An antibody Fv against the Azohydromonas lipoprotein Blc

The binder covered a patch of the outer membrane lipoprotein Blc from Azohydromonas made up of an acidic loop, the neighbouring strands and a hydrophobic stretch beside them. All structures and binding changes described here were computational predictions, not observations.

Target sequence: MATAVPLAVAHFRVARQAPVATAPLLDLRRYAGRWFEIARLPLTTERECDSDVTATYTLLGRDRLRIVNSCYTRDGVLEEVRGVARPTGSDGAKLEVCFMPKALRWLPGSWAPYWVLHVDPDYGAAVVGTPDRKHLWLLSRSPFMDDSQLQRLLLHARAQGFDTTQLMRTPQGVHRS

Starting Fv: VH: QVQLVQSGAEVKKPGSSVKVSCKASGGTISKFLISWVRQAPGQGLEWMGWILPYSGQTNYAQKFQGRVIITADESSNTAYMELNSLKSEDTAVYYCAKAQVPGPFPPGFIFYYRITIWGQGTMVTVSS VL: DIVLTQTPLSLPVSLGDQASISCRSSQSFLHYNGGNYLHWYLQKPGQSPKLLIYKVSNRASGVPDRFSGSGSGTDFTLKISRVEAEDLGVYFCSQNNYFGTTTFGAGTKLELK

Backbone model:
Amino acid sequence: MATAVPLAVAHFRVARQAPVATAPLLDLRRYAGRWFEIARLPLTTERECDSDVTATYTLLGRDRLRIVNSCYTRDGVLEEVRGVARPTGSDGAKLEVCFMPKALRWLPGSWAPYWVLHVDPDYGAAVVGTPDRKHLWLLSRSPFMDDSQLQRLLLHARAQGFDTTQLMRTPQGVHRS
Amino acid sequence: QVQLVQSGAEVKKPGSSVKVSCKASGGTISKFLISWVRQAPGQGLEWMGWILPYSGQTNYAQKFQGRVIITADESSNTAYMELNSLKSEDTAVYYCAKAQVPGPFPPGFIFYYRITIWGQGTMVTVSS
Amino acid sequence: DIVLTQTPLSLPVSLGDQASISCRSSQSFLHYNGGNYLHWYLQKPGQSPKLLIYKVSNRASGVPDRFSGSGSGTDFTLKISRVEAEDLGVYFCSQNNYFGTTTFGAGTKLELK
């Protein structure tokens, strides 16, 4: 286990229980586009985002996604950050993401796991987590989701051993862009 | 609102160590990025390092690598900065500060931040 | 490491003057992921620094609109349209790099003639 890289970038550890299972196949072309964050597990570090959290993925070639994550602050200021996602192997649904500059992406530990646990057959909603089960996001093509759909998605996370008791909804439709 | 209150002024001899405390109120320190910055008399600001208290991860300026230890104690809601092997040029006001991590970086990517809340400062004087 | 060069180091003014302070970065961080994370702080005499402008041009809460910031790449400017007595003090620019470190400029002292 390499520890020469800052722990904040490369510190994920896999739990001792059965490894987290992911979607059996992820079609990156269909996964591209905009996703609204509907709900998440609480983040361990305070961030400025107040509402309207989105992730937009653009297919680069056949095996990478450009990432634009966006949110609004409480004061209505748009915040955007950019990165890249790539598959880690033949699974297709175990991605890794990097927000380092292109010239530095070769460094060990500059990539973090992004595991698609589930995507609906129409690619209208998705469940994303990390192998240590500490981070979880529920994503939708729509900014709003009723409770029954939310609970349906949560079953996928719970089946993989995620503790969803502290899940929180992400406000959407609060600020205009 | 979040406030950072630091320990009192200290007078130290060369070769000794100092440990400055920074107690947070109005928020839980484990959710902050805590940065330490010093200012020698009549001089500018000099970044020393930061800590993410929830994990204990630190990042130190190269100048202070090997001499500075930044820690946090979640139970007391307090961060600490220890500077070892003090020299007269370490005479300065030492600030703790809460940084704001921008927007929607995923966990573990804290490269861009700004300092939004500063402690009152702690004067450390190093003299023989 | 990034070096931030502020000019001038001392800026004598009369109240009501326009003031302009420059910050130049030794490296450009106009990258795919990194906008210009260049910030300005004001330290009044005997006080801790306070955030004035972040990300080049965004005023922090409570900062009057007579303060404006601009620039990109390596060259950044803070302007005060009409200096007031409460604006006197030392102005610092600051920038982050991709390794999560912070660099400060040497400071510009805004003071009465």

Numbering is sequential along each chain. H: and L: mark the binder's heavy and light chains, and unprefixed residues belong to the target. The Fv began as the working design, with CDR-H3 stretched from Glu48 across Val81 to Phe99.

The first variant combined H:K31R and H:P102G. H:Lys31 had made a backbone hydrogen bond with Glu46, while H:Pro102 grazed Glu48 and Glu79. The model expected greatly improved binding, and this became the working design. The arginine kept that bond and added others to the backbone of Leu43 and Thr44. These may have secured the loop, though the glycine's flexibility could also have helped.

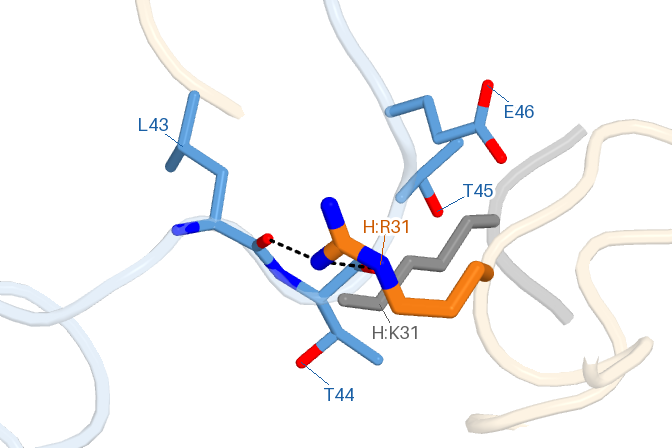
H:K31R beside Leu43, Thr44, Thr45 and Glu46, with the old side chain gray, the new one orange and the target blue. In every panel, a dashed line is a polar contact in that particular model; the description keeps to bonds found in a majority of the models.

H:P106L replaced a proline that rested on Phe99. The binder was predicted to attach far less firmly. Leucine reached Val97 and Trp137 as well, but H:Pro104 lost its backbone hydrogen bond to Asn69 and H:Phe105 left Val81. The longer side chain probably displaced its neighbours.

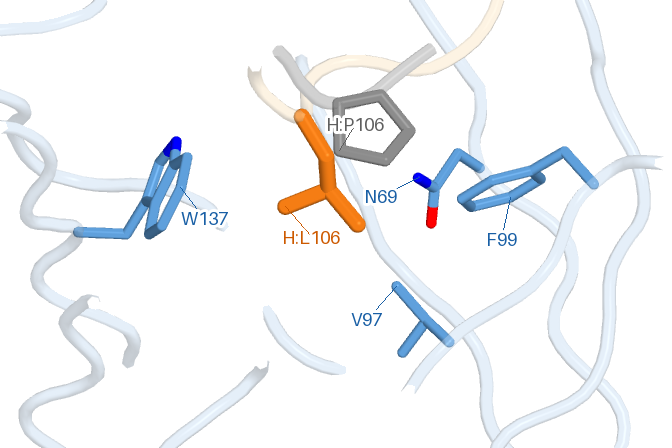
H:P106L with Asn69, Val97, Phe99 and Trp137.

H:G103D put a carboxylate where glycine had brushed Cys49 and Val81. By the prediction, this variant should bind much less tightly. The aspartate found no partner, the pose shifted, and H:Arg31 lost its bonds to Leu43 and Thr44. Both crowding and the acidic surroundings were plausible causes.

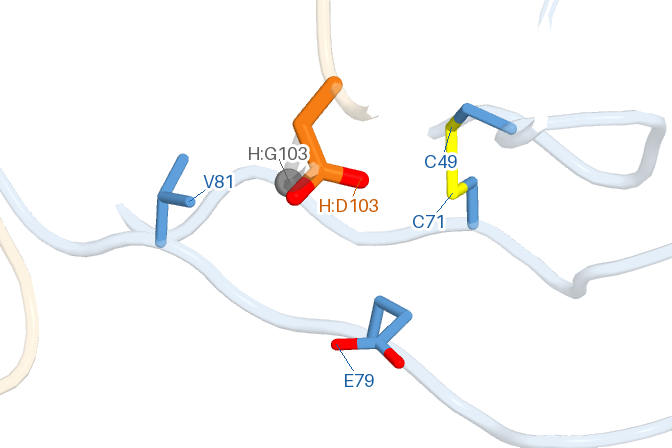
H:G103D with Cys49, Cys71, Glu79 and Val81.

Next came H:F109M with L:Y32F. H:Phe109 had lain against Val97, Cys98, Phe99, Ser110 and Ala112, and L:Tyr32 against Phe99, Met100 and Pro101. In the model, the pair looked like a step backward. Methionine kept only Ala112 and the new phenylalanine only Pro101, so thinner coverage of the hydrophobic patch was the likely cost.

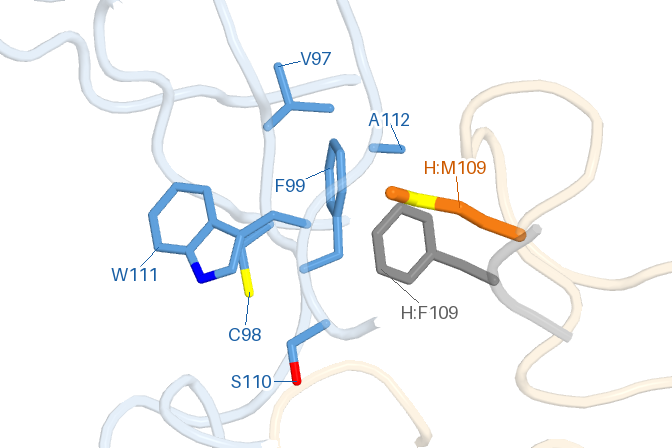
H:F109M with the target stretches Val97 to Phe99 and Ser110 to Ala112.

H:L33K and L:F29W altered a leucine that just reached Thr45 and a phenylalanine with no lasting target contact. Binding was computed to be worse. Neither new side chain gained a partner, while H:Leu52 left Thr45 and H:Phe111 left Phe99, suggesting an indirect disturbance of the binder's loops.

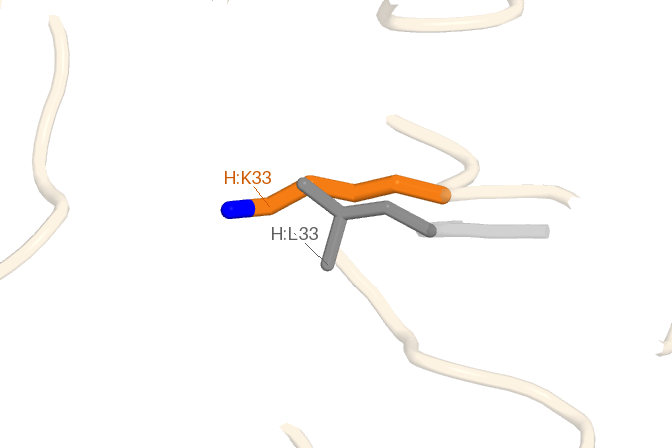
H:L33K, with no target residue close enough to draw.

H:R31N and L:N33S changed the arginine on the acidic loop and an asparagine hydrogen-bonded to the backbone of Arg82 and Phe99. Predicted affinity fell. In a shifted pose, H:Asn31 bonded to Thr44 and Thr45 instead of Glu46, and the serine made no stable contact. Either shortening could have been responsible.

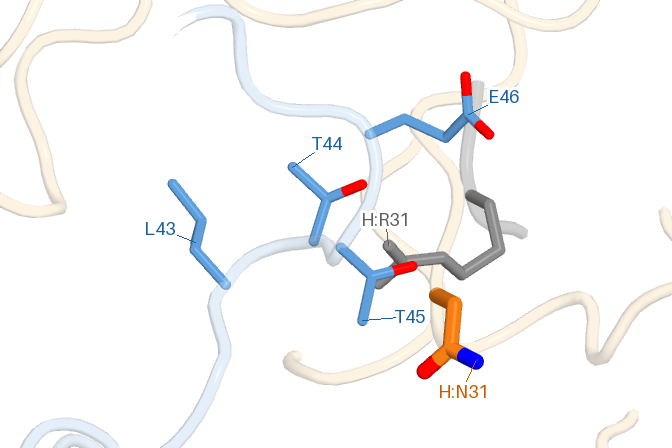
H:R31N with Leu43, Thr44, Thr45 and Glu46.

H:Y54F and H:G102D replaced a tyrosine lying on Thr44 and a glycine at the edge of Glu48. The model expected sharply diminished binding. The pose moved, taking the phenylalanine to Gln166, and the aspartate sat against Glu48. Repulsion between these acids seemed likely, although the lost hydroxyl was not tested separately.

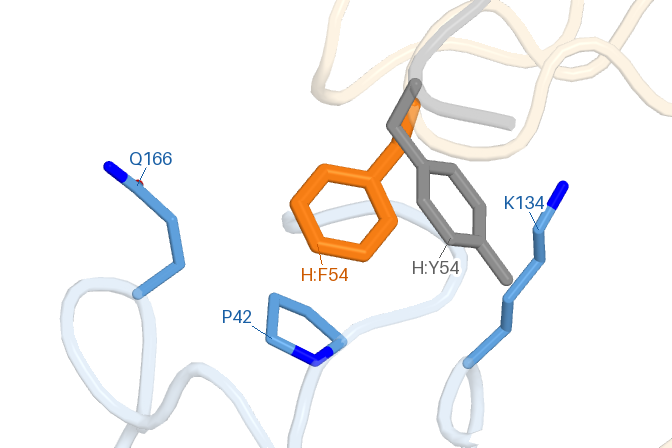
H:Y54F with Pro42, Lys134 and Gln166, the old binder laid onto the new pose.

H:P106R returned to the proline on Phe99. This binder was predicted to hold on far less firmly. Arginine formed a salt bridge with Glu37 and reached Trp137, but H:Pro104 lost its Asn69 bond and H:Phe105 came away from Val81 and Phe99. As with leucine, extra reach apparently came at the neighbours' expense.

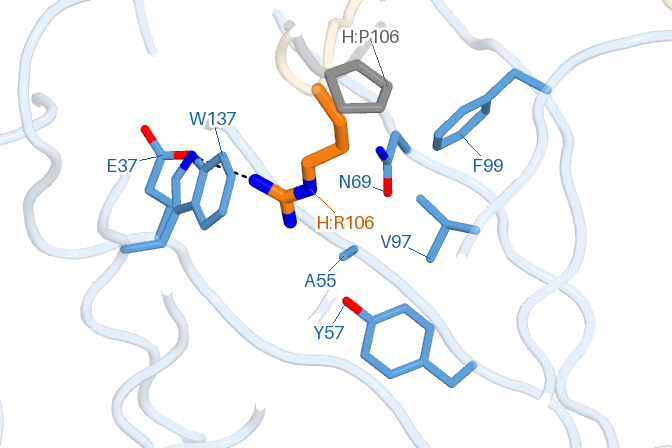
H:P106R among Glu37, Asn69, Val97, Phe99 and Trp137.

L:H31D changed a CDR-L1 histidine that had no consistent hold on the target. According to the model, the variant should bind more tightly, and it became the working design. The aspartate settled against Pro101, while H:Arg31 lost some packing with Thr44. These contacts did not clearly explain the gain.

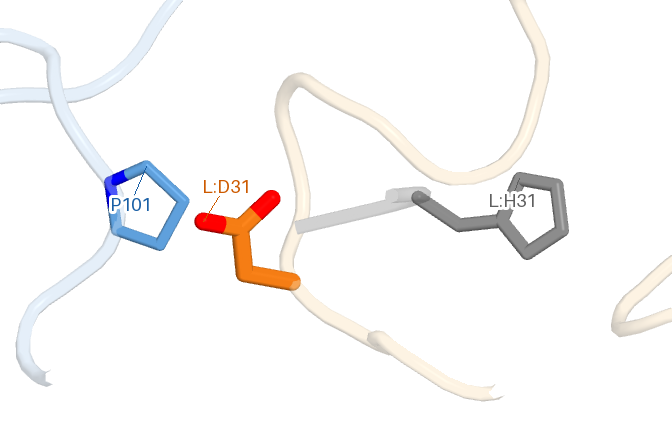
L:H31D beside Pro101, the old binder laid onto the new pose.

H:F105L was paired with H:R114Y. The phenylalanine had touched Val81 and Phe99 and bonded to Arg47 through its backbone, while the arginine formed a salt bridge with Glu48. The prediction made this a setback. Leucine kept the hydrophobic contacts but not the bond, and tyrosine hydrogen-bonded to Glu48. L:Lys55 picked up a salt bridge to Glu48, apparently without making up for the losses.

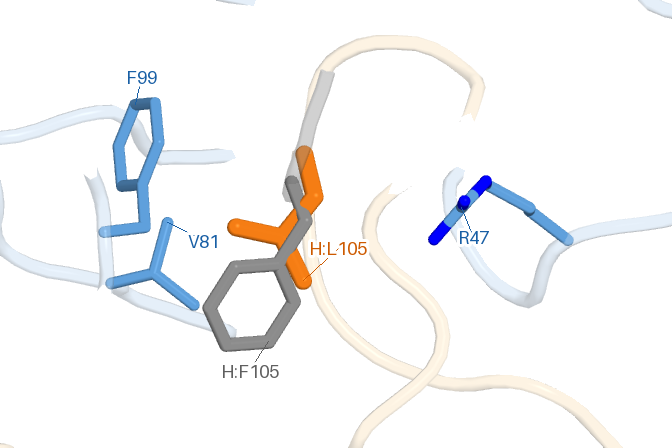
H:F105L with Arg47, Val81 and Phe99.

H:F105P and H:P106V changed that same phenylalanine and the adjacent proline on Phe99. Binding was computed to be better, and both mutations entered the working design. The pose shifted, with H:Pro105 meeting Arg40 and Val53 while H:Val106 stayed on Phe99. H:Phe111 took up Val81, the backbone of H:Phe109 bonded to Arg47, and H:Tyr112 bonded to Glu79, although H:Pro104 lost its Asn69 bond. Moving the proline probably reshaped the loop so that others inherited the old phenylalanine's roles, but neither mutation could be credited alone.

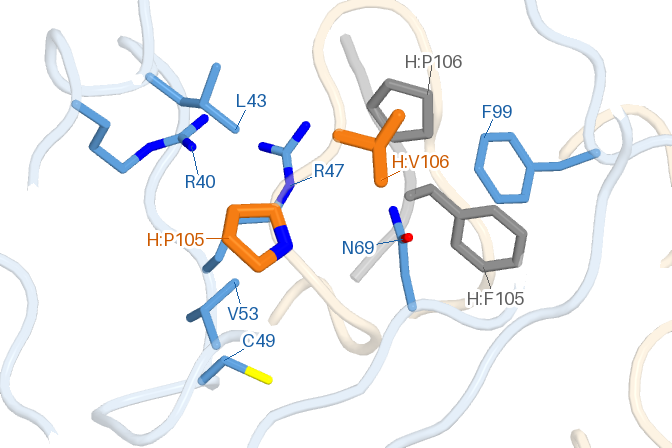
H:F105P and H:P106V near Arg40, Arg47, Val53 and Phe99, the old binder laid onto the new pose.

L:Y98F removed the hydroxyl from a ring touching Met100, Pro101 and Leu104. Predicted affinity stayed about level, and the tyrosine was retained. Phenylalanine kept Leu104 and met Met1 and Thr3 as the target's N-terminus drew alongside the binder. That tail may well be flexible, so I would give those contacts little weight.

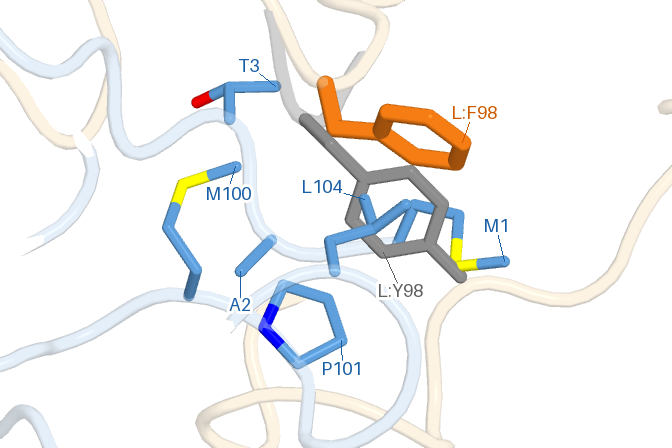
L:Y98F with Met1 to Thr3, Met100, Pro101 and Leu104.

H:F32L and H:G103S replaced a ring resting on Glu46 and the glycine skimming Cys49, Cys71 and Glu79. The model expected much weaker binding. Both new residues made only glancing contact, and in the shifted pose H:Pro105 left Arg40 and H:Pro107 left Leu43. Losing the ring or crowding the turn could each have explained it.

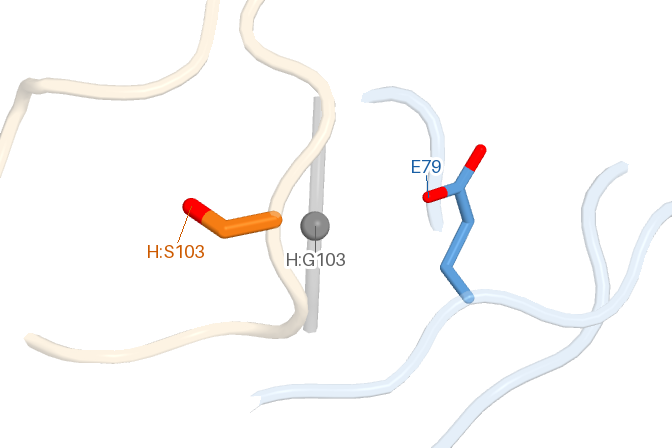
H:G103S near Glu79.

H:G103A and H:Y112R changed that glycine and the tyrosine bonded to Glu79. The binder was predicted to attach less firmly. Alanine contacted Glu48, Cys49 and Glu79, while arginine bonded to the backbone of Glu80 rather than pairing with Glu79. The pose moved and H:Arg31 lost its Thr44 bond, which may have offset the new contacts.

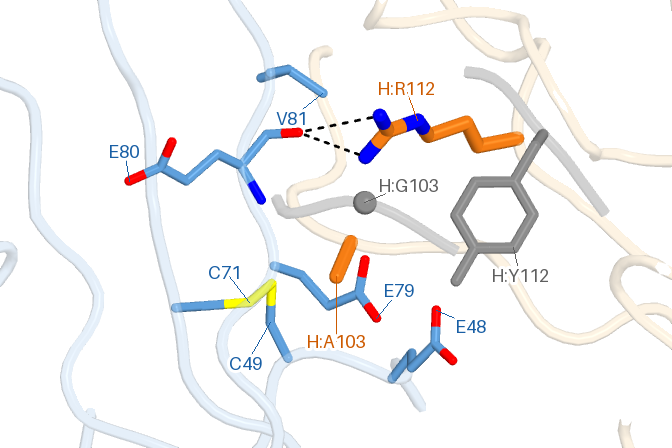
H:G103A and H:Y112R with Glu48, Cys49, Cys71 and Glu79 to Val81.

H:G103A was then combined with H:Y112L, again replacing the glycine and the partner of Glu79. In the prediction, this variant bound far less tightly. Leucine made no lasting contact, alanine only brushed Val81, and a change of pose pulled H:Pro104 off Asn69, Ser70 and Cys71. Since both variants shared the alanine, the deeper loss suggested that a long polar side chain suited H:112 better.

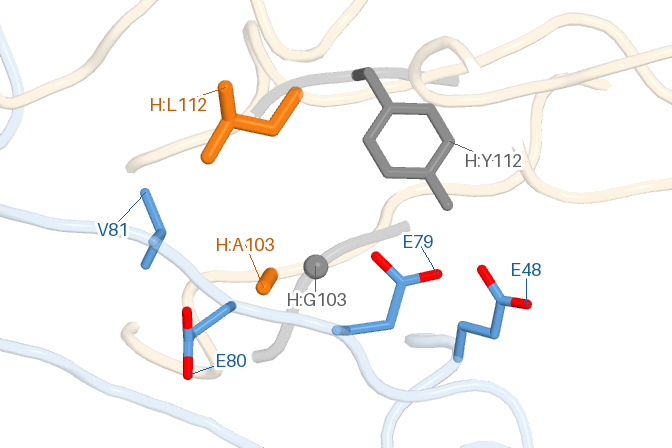
H:G103A and H:Y112L with Glu48 and Glu79 to Val81.

H:Q100Y enlarged a glutamine lying against Glu48. The model showed a large step backward. Tyrosine touched both Glu46 and Glu48, but H:Phe109 lost its backbone bond to Arg47. The ring may have disturbed the seating of CDR-H3, though the contacts hardly explained so large a drop.

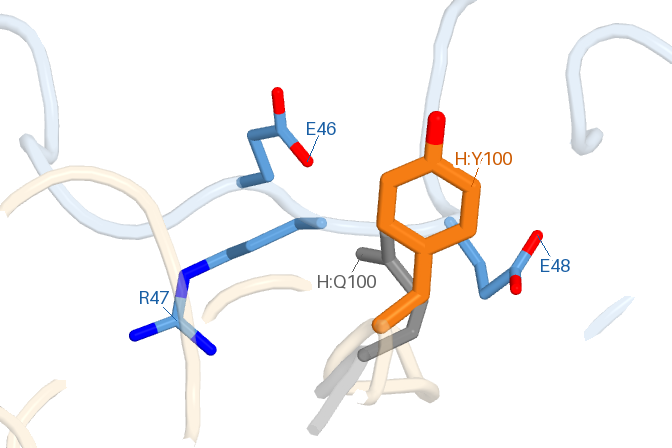
H:Q100Y with Glu46, Arg47 and Glu48.

The best design therefore carried H:K31R, H:P102G, H:F105P, H:P106V and L:H31D. It was predicted to bind far better than the starting Fv, with a confidently modelled interface.

Final Fv: VH: QVQLVQSGAEVKKPGSSVKVSCKASGGTISRFLISWVRQAPGQGLEWMGWILPYSGQTNYAQKFQGRVIITADESSNTAYMELNSLKSEDTAVYYCAKAQVGGPPVPGFIFYYRITIWGQGTMVTVSS VL: DIVLTQTPLSLPVSLGDQASISCRSSQSFLDYNGGNYLHWYLQKPGQSPKLLIYKVSNRASGVPDRFSGSGSGTDFTLKISRVEAEDLGVYFCSQNNYFGTTTFGAGTKLELK

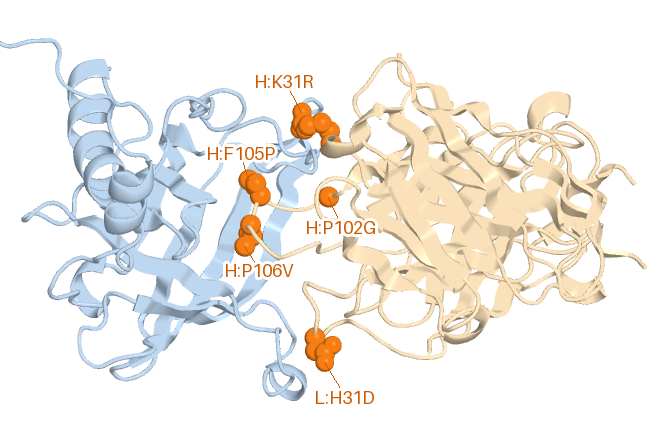
The final complex, with the target pale blue, the binder pale orange and the mutated side chains as orange spheres.

Overall, the predictions favored meeting the target's acids with positive or polar partners: H:Lys98 at Glu46, H:Gln100 and H:Arg114 at Glu48, and L:Lys55 and H:Tyr112 at Glu79. They also favored hydrogen bonds to the target backbone from H:Arg31, H:Val101 and L:Asn33. The strands and hydrophobic patch suited compact residues from H:104 to H:107, with aromatics at H:109 and H:111 against Phe99. Beside Pro101, L:31 preferred aspartate to histidine, and either tyrosine or phenylalanine served at L:98.

The changes to avoid were long side chains at H:106, a ring at H:100 and probably an acid at H:102. Every variant that gave up glycine at H:103 also fared worse, although only aspartate was tested alone. In these models, extra contacts at one residue tended not to pay when they loosened the rest of CDR-H3.